# Residue replacements in a minibinder against a Streptomyces peptidase inhibitor

The target was a Streptomyces protein of peptidase inhibitor family I36, and the sequence used may represent one domain of it. The site was a surface of loops and strands that presented aromatic side chains, small nonpolar residues and exposed backbone.

Target sequence: MGTTKRMARSAGILATAAGIGMTALAAPAQADSVKCPAKQSCFYSKTWYRGESSGGMDNPPVCVNLNFGAHSMKNEGSRYAAVAYFKRNCTGDYISIPAGVNHNDFAGTIRSYH

Starting design, a helical minibinder of 74 residues: SVEELFKELSEIVKGNPLAQAAVDMLKKILENKPDDKELFKEKALVTYDYMKEYAGVDSEALKKYLELVKEYLQ

The two are predicted to dock like this:
Amino acid sequence: MGTTKRMARSAGILATAAGIGMTALAAPAQADSVKCPAKQSCFYSKTWYRGESSGGMDNPPVCVNLNFGAHSMKNEGSRYAAVAYFKRNCTGDYISIPAGVNHNDFAGTIRSYH
Amino acid sequence: SVEELFKELSEIVKGNPLAQAAVDMLKKILENKPDDKELFKEKALVTYDYMKEYAGVDSEALKKYLELVKEYLQ
């Protein structure tokens, strides 16, 4: 419960603690599943930007239904907040991800966004 | 008022289904989170860019859109 602060991987640099010849367990060196190009958002089927991904527009003002359940997303290259919904058709509860900010774990399954 | 704002916005985008869909989504955001003016402002800007670059809304209509949004936020 207290591990909200994880260092970004590596880059072949220090991991807290662990350069110790093992992953600082907080920072596997694995690349994201799909690089998220500038000026769009990318949703990923697994946490920490892994699995299947959705390429798309820059959080368009129309509802986008994902073809998979998303558990993370990158908004770092977007100029707009993403509003991510736990149901299809942009209905029900949602979480807002600010422009320029990534979200590593929705703690739920995202089905649509705008 | 919100009702008056979106009546005016719908007139601006009349005959343009892509732009109307974007305006409709902006209305839903305001209805779901009426107190979050920063979210509305952010999404109003993305709506502007979409209407300009993808929906083909002309520059005069876009100017009217910005004036109406700014007036509402004041």
């Amino acid at each position: 419960m207290g591990t909200t602060k994880r260092m970004a991987r590596s880059a072949g640099i220090l991991a807290t603690a662990a350069g110790i010849g093992m992953t600082a367990l907080a920072a596997p060196a694995q690349a994201d599943s799909v690089k998220c190009p500038a000026k769009q958002s990318c949703f990923y089927s697994k946490t920490w930007y892994r699995g299947e991904s959705s390429g798309g527009m820059d959080n368009p003002p129309v509802c986008v239904n994902l073809n998979f359940g998303a558990h993370s997303m990158k908004n770092e290259g977007s100029r707009y907040a993403a509003v991510a919904y736990f149901k299809r058709n942009c209905t029900g509860d949602y979480i807002s991800i600010p422009a320029g900010v990534n979200h590593n774990d929705f703690a739920g399954t995202i089905r649509s966004y705008h | 008022s919100v009702e008056e704002l979106f009546k005016e916005l719908s007139e601006i985008v009349k005959g343009n289904p892509l732009a109307q869909a974007a305006v409709d989504m902006l209305k839903k955001i305001l209805e779901n989170k009426p107190d979050d003016k920063e979210l509305f402002k952010e999404k109003a800007l993305v709506t502007y860019d979409y209407m300009k670059e993808y929906a083909g809304v002309d520059s005069e209509a876009l100017k009217k859109y910005l004036e109406l949004v700014k007036e509402y936020l004041q």

All structures and outcomes were computed by prediction, and none was measured in an assay. Each step was made on the best design so far and compared with it. Replacements always refer to the binder.

## Step 1. Y50F

Binder Y50, in helix 3, rested against target P61. Removing its hydroxyl left predicted binding about the same, and tyrosine was retained. F50 still met P61, while binder K43 added a contact with target A81. In this setting, the ring alone appeared sufficient to cover the proline.

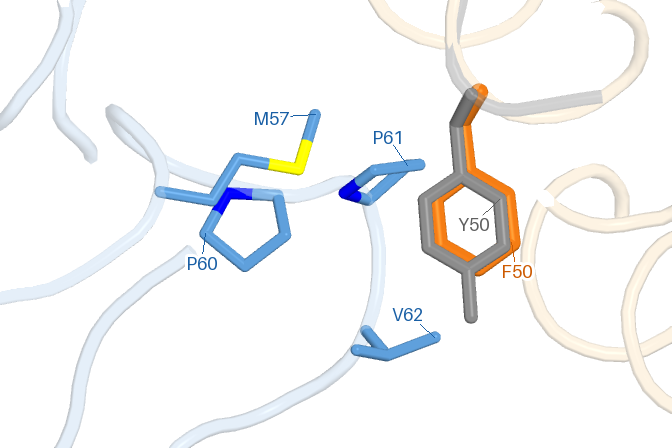
Y50F is shown with the old side chain in gray, the new one in orange, and target M57, P60, P61 and V62 in blue. Only one of the repeated predictions is pictured each time, with dashes for its possible hydrogen bonds; a bond that most other predictions lack is treated as absent in the text.

## Step 2. I29H

Binder I29, in helix 2, lay against H114, the last residue of the target chain. The histidine variant was predicted to bind more weakly and was dropped. It could not be placed reliably on the target, so its contacts were unknown. A flat, polar ring may have been a poor substitute for branched, nonpolar packing.

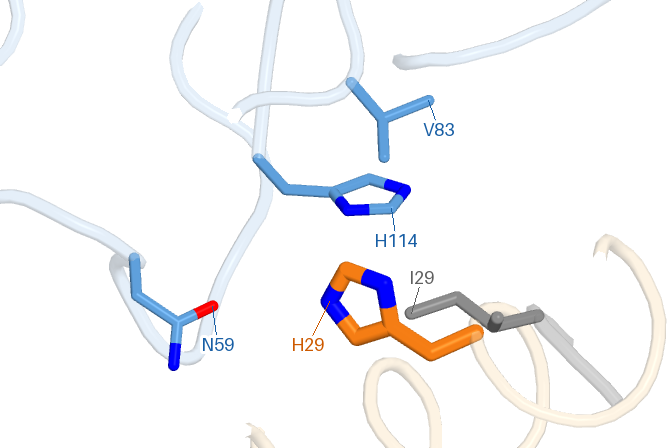
I29H is shown with target N59, V83 and H114.

## Step 3. A21L/D49P

Binder A21, in helix 2, only grazed target P61 and V62, whereas D49, in helix 3, contacted target Y80 and hydrogen-bonded to it. The pair was expected to hurt and was not kept. No dependable complex emerged. Proline cannot supply that side-chain bond and tends to disrupt the middle of a helix, although the larger leucine could also have contributed.

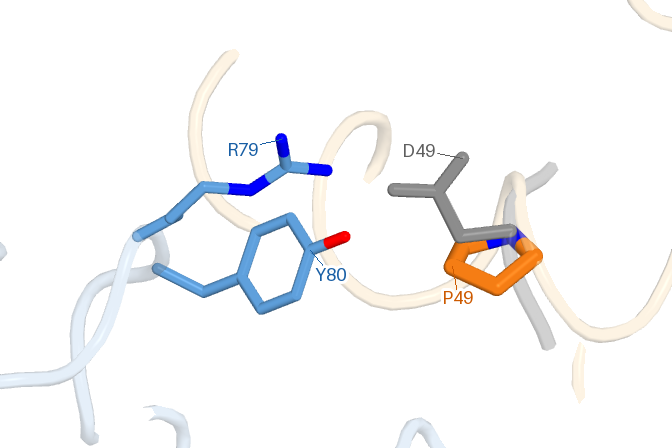
D49P is shown near target R79 and Y80, with the variant laid onto the earlier design's pose.

## Step 4. K43E

From helix 3, binder K43 hydrogen-bonded to the backbone of target A81 and H114 and lay alongside the latter. Reversing its charge weakened predicted binding, so lysine stayed. The variant's position on the target was uncertain. Glutamate cannot donate hydrogen bonds to backbone oxygens, an interaction this design may have relied on.

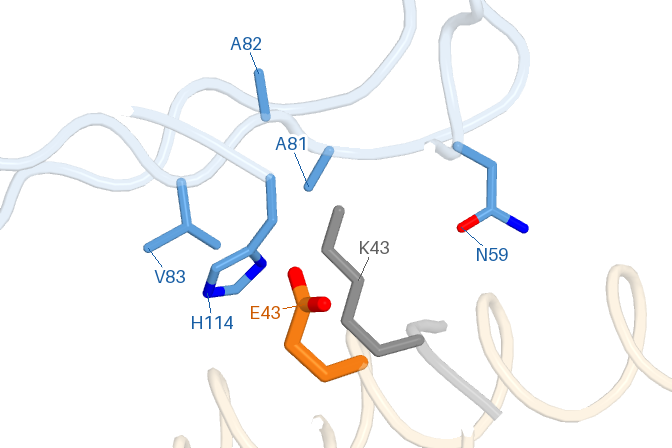
K43E is shown among target N59, A81, A82, V83 and H114.

## Step 5. T47I/Y54L

Both binder positions were in helix 3, where T47 brushed target P61 and Y54 had no consistent partner. Together, the replacements were expected to hurt, and they were discarded. The binding arrangement was unresolved, and the sparse original contacts did not explain the loss.

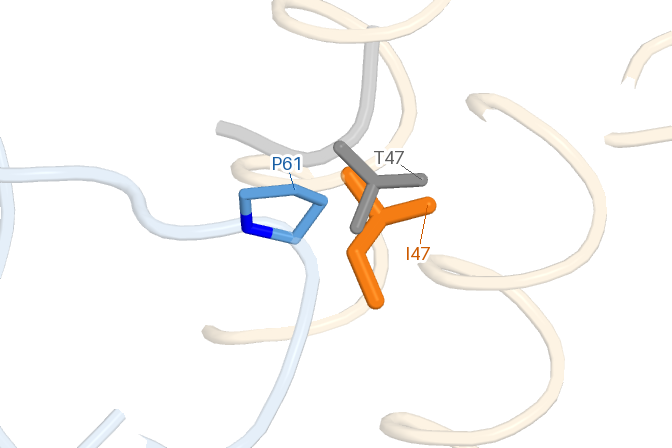
T47I is shown beside target P61.

## Step 6. K33L/T47V

Binder K33, in the loop between helices 2 and 3, leaned on target Y94, while T47 sat at the edge of target P61. Weaker binding was predicted, and neither replacement was kept. No reliable placement was found. Both exchanged a polar side chain for a nonpolar one, possibly unfavorable at the rim of an interface, but their effects could not be separated.

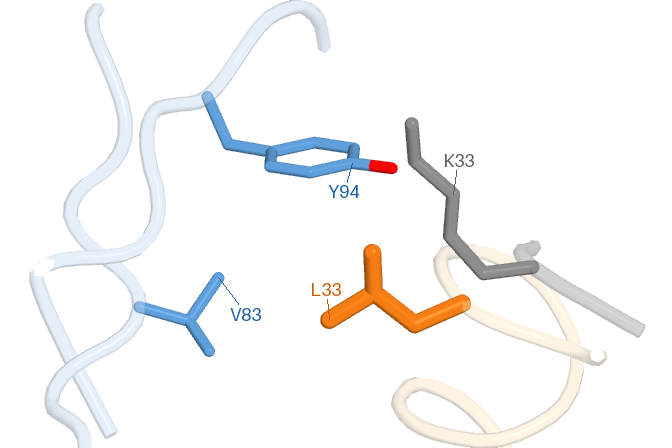
K33L is shown with target V83 and Y94.

## Step 7. K43M

Binder K43, which linked the backbone of target A81 and H114, was exchanged for an uncharged side chain of similar length. Methionine was expected to hurt and was set aside. The modelled complex was too uncertain to give contacts. Taken with step 4, this suggested that lysine's charged amino group mattered in the starting design, beyond its hydrocarbon stem.

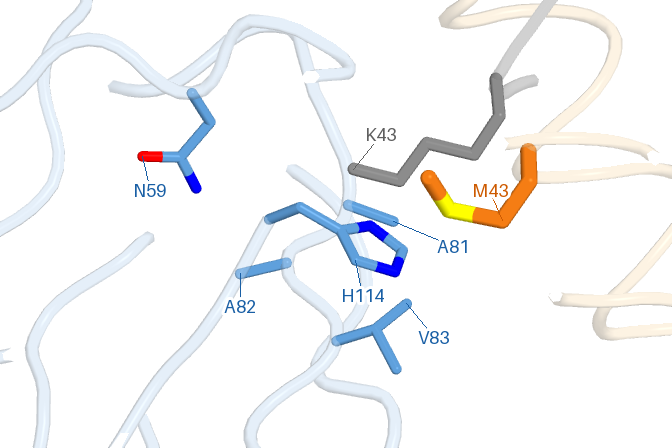
K43M is shown among target N59, A81, A82, V83 and H114.

## Step 8. M25L

Binder M25, in helix 2, touched target P61, C63 and H114. The leucine variant was predicted to bind more tightly and became the best design so far. L25 kept P61 and H114 and met target V62 in place of C63. Its shorter, less flexible side chain probably fitted this largely nonpolar patch more neatly.

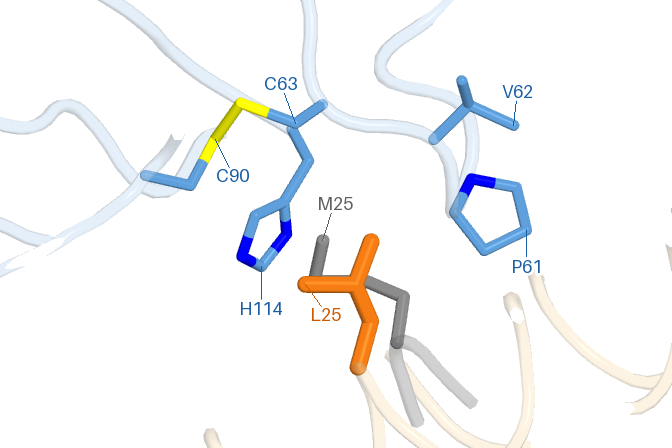
M25L is shown with target P61, V62, C63, C90 and H114.

## Step 9. A22L/D49E

Binder A22, in helix 2, sat against target P61, and D49 hydrogen-bonded to target Y80. Lengthening both side chains was expected to hurt, and the pair was rejected. With no trustworthy complex, the cause remained open. Leucine may have crowded P61, or glutamate may have carried its carboxylate past the tyrosine hydroxyl.

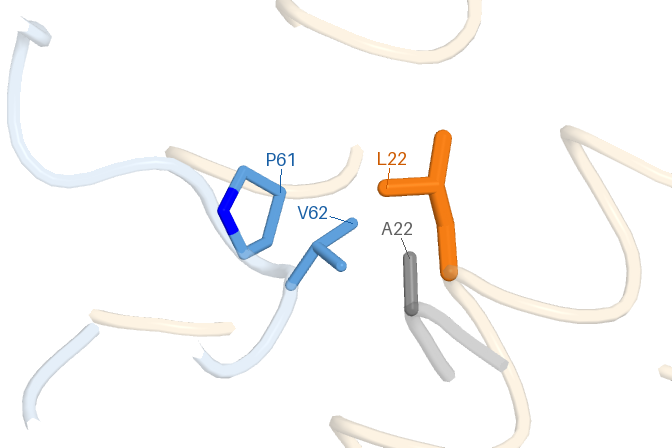
A22L is shown next to target P61 and V62.

## Step 10. L25W

Binder L25 nestled among target P61, V62 and H114. With tryptophan there, the design was predicted to bind far more weakly, and leucine was retained. No well-defined binding mode remained. Since this space had accommodated methionine and leucine, the rigid double ring was probably too large.

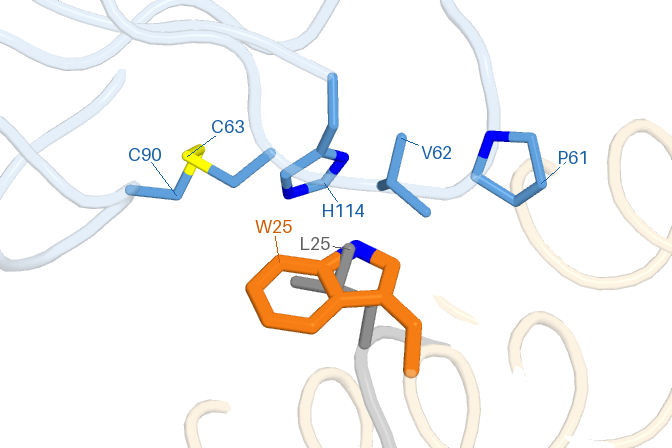
L25W is shown with target P61, V62, C63, C90 and H114.

## Step 11. A22P/K28Q

In binder helix 2, A22 contacted target P61, and K28 only skimmed target N89, C90 and T91. This variant was predicted to bind far more tightly, and both replacements were carried forward.

P22 stayed against P61, while Q28 hydrogen-bonded to the backbone of N89 and C90. Target Y94 also gained a hydrogen bond with binder D36 and packing from binder L39. The compact proline may have suited the tight space, and glutamine's amide can both donate and accept hydrogen bonds, but neither replacement was tested alone.

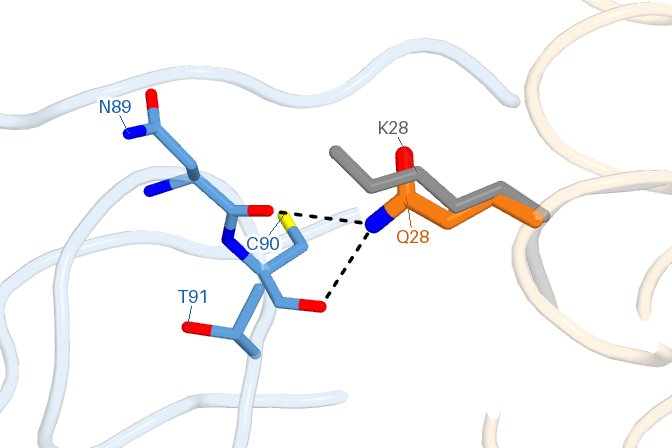
K28Q is shown near target N89, C90 and T91, with the old binder laid onto the new pose.

## Step 12. Y50F

Binder Y50 now reached both M57 and P61 of the target. Phenylalanine was expected to hurt and was not adopted. F50 touched only P61, and binder Q28 lost its bond to the target N89 backbone. The contrast with step 1 suggested that the hydroxyl's value depended on how the rest of the binder was seated.

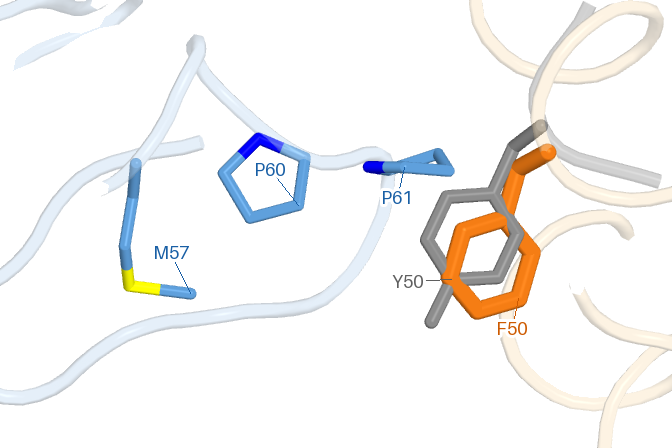
Y50F is shown with target M57, P60 and P61.

## Step 13. L45D

Binder L45, in helix 3, made no persistent contact with the target. Aspartate was expected to help, and it entered the best design so far. D45 had no steady partner either, so contacts did not explain the gain. A charged side chain may simply have suited a position outside the interface better.

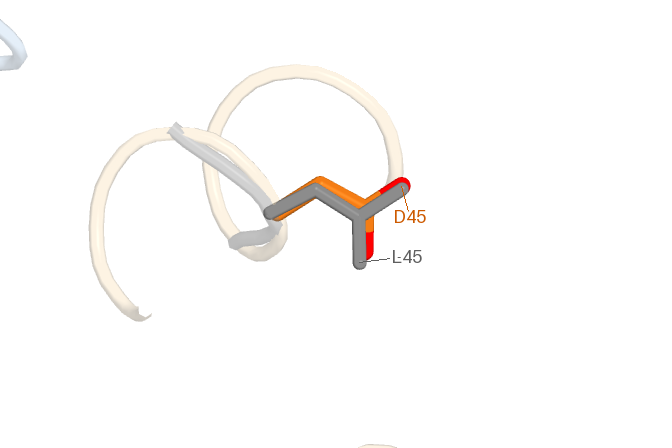
L45D is shown with no target residue close enough to be drawn.

## Step 14. Y50F

In the design carrying D45, binder Y50 lay on target P61. The phenylalanine variant was predicted to bind far more weakly and was dropped. F50 met target P61 and V62, and the binder shifted. Binder I29 and N32 gained contacts with target Y94, and L39 with target S96. However, binder L25 left P61, and the bonds from Q28 to target N89 and from D36 to Y94 disappeared. The loss probably reflected this wider rearrangement.

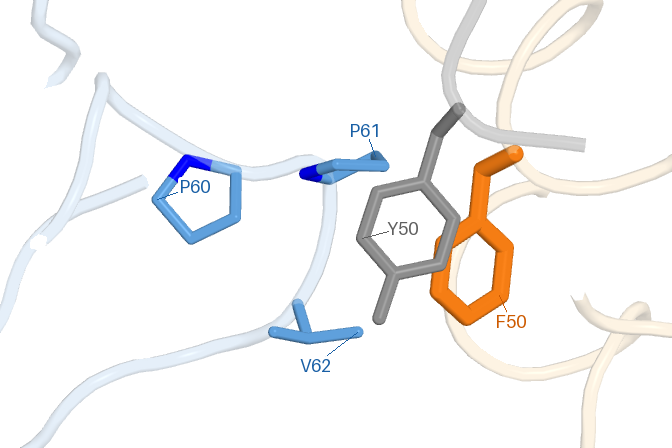
Y50F is shown with target P60, P61 and V62.

## Step 15. E42H/Y50F

In binder helix 3, E42 made only glancing contact with target A81, V83 and S96, while Y50 rested on target P61. Tighter binding was predicted, and the pair was carried forward.

H42 settled against A81 and hydrogen-bonded to its backbone, and F50 spanned target M57 and P61. Binder K43 gave up target A81 and V83 and gained a bond to target H114. Binder V46 reached target N59 and Y54 reached M57, although Q28 lost its bond to target C90. Because Y50F alone had been expected to hurt the same parent, E42H accounted for the difference, perhaps by anchoring helix 3 at A81. Whether F50 was preferable to tyrosine alongside H42 was not tested.

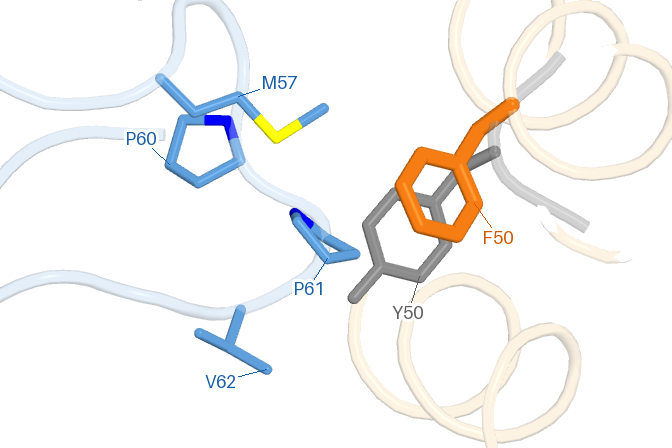
Y50F is shown with target M57, P60, P61 and V62.

## Step 16. V23I/K43T

Binder V23, in helix 2, had no regular target partner, while K43 touched and hydrogen-bonded to target H114. Predicted binding was essentially unchanged, and the pair was not adopted. I23 remained outside the interface, and T43 scarcely reached H114. Lysine may have become less important once binder H42 held the target A81 backbone, though compensation by I23 could not be excluded.

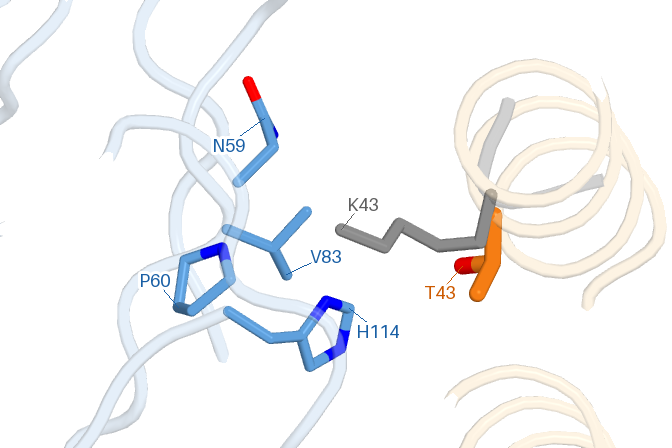
K43T is shown with target N59, P60, V83 and H114.

## Step 17. K33F/K37P

Binder K33 lay along target Y94 and hydrogen-bonded to the target G92 backbone, while K37, at the start of helix 3, had no lasting contact. The pair was expected to hurt greatly and was discarded.

F33 contacted target V83, Y94 and S96, and P37 found no partner. The binder moved, with K43 bonding to the backbone of target A81 and H114 and V46 meeting target P61. Binder D36 and L39 lost Y94, and H42 lost its bond to A81. The new ring may have displaced more useful interactions, though proline could also have altered the loop.

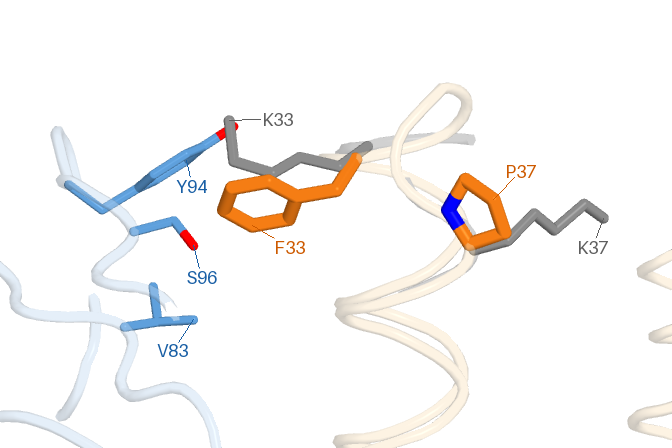
K33F/K37P is shown with target V83, Y94 and S96, with the old binder laid onto the new pose.

## Step 18. K33F/Y54N

Binder K33 engaged target G92 and Y94, and Y54 covered target M57. The variant was predicted to bind far more weakly and was not kept. F33 met target V83 and Y94, while N54 lost M57. The binder shifted, with the same gains and losses elsewhere as in step 17. This recurrence pointed to K33F as a likely cause, although it was never tested alone.

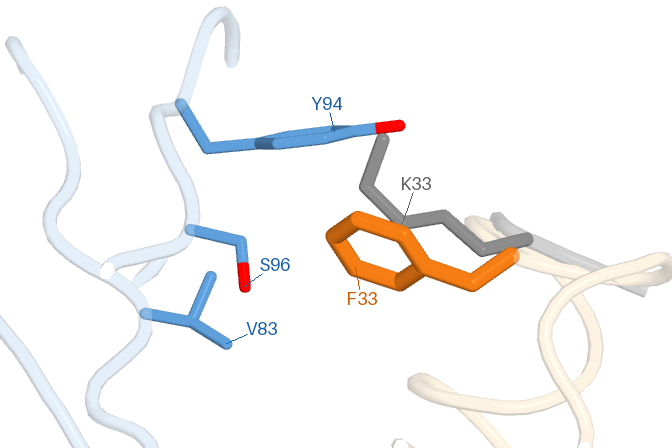
K33F is shown with target V83, Y94 and S96, with the old binder laid onto the new pose.

## Final design and preferences of the site

The best design overall came from step 15 and carried A22P/M25L/K28Q/E42H/L45D/Y50F. It was predicted to bind far more tightly than the starting design, with a confidently modelled interface.

Final sequence: SVEELFKELSEIVKGNPLAQAPVDLLKQILENKPDDKELFKHKADVTYDFMKEYAGVDSEALKKYLELVKEYLQ

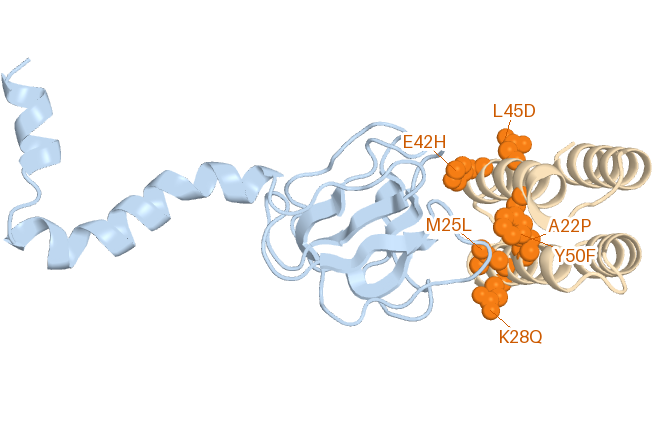
The final complex is shown with the target in pale blue, the binder in pale orange, and side chains that differ from the start as orange spheres.

On binder helix 2, the predictions favored compact, nonpolar side chains: P22 against target P61, L25 against target V62 and H114, and I29 against H114. Glutamine at 28 was favored together with P22, although its backbone bonds did not persist in the final interface. Around target Y94, the favored arrangement combined packing from binder K33 and L39 with a hydrogen bond from D36, while K33 also reached the target G92 backbone.

On helix 3, the predictions favored hydrogen-bonding side chains beside nonpolar packing. Binder H42 bonded to the target A81 backbone, K43 to target H114 and D49 to target Y80, while E53 formed a salt bridge with target R79. Binder V46 lay against target N59 and Y80, and the aromatic rings at 50 and 54 together covered target M57 and P61. Phenylalanine at 50 was part of an improvement only alongside H42.

The predictions disfavored tryptophan at binder position 25, histidine at 29, and glutamate or methionine at 43 while lysine supplied the bond to target A81. Less certainly, because they came from paired replacements, they also argued against nonpolar residues at 33 or 47, leucine at 22, and the loss of D49 or Y54.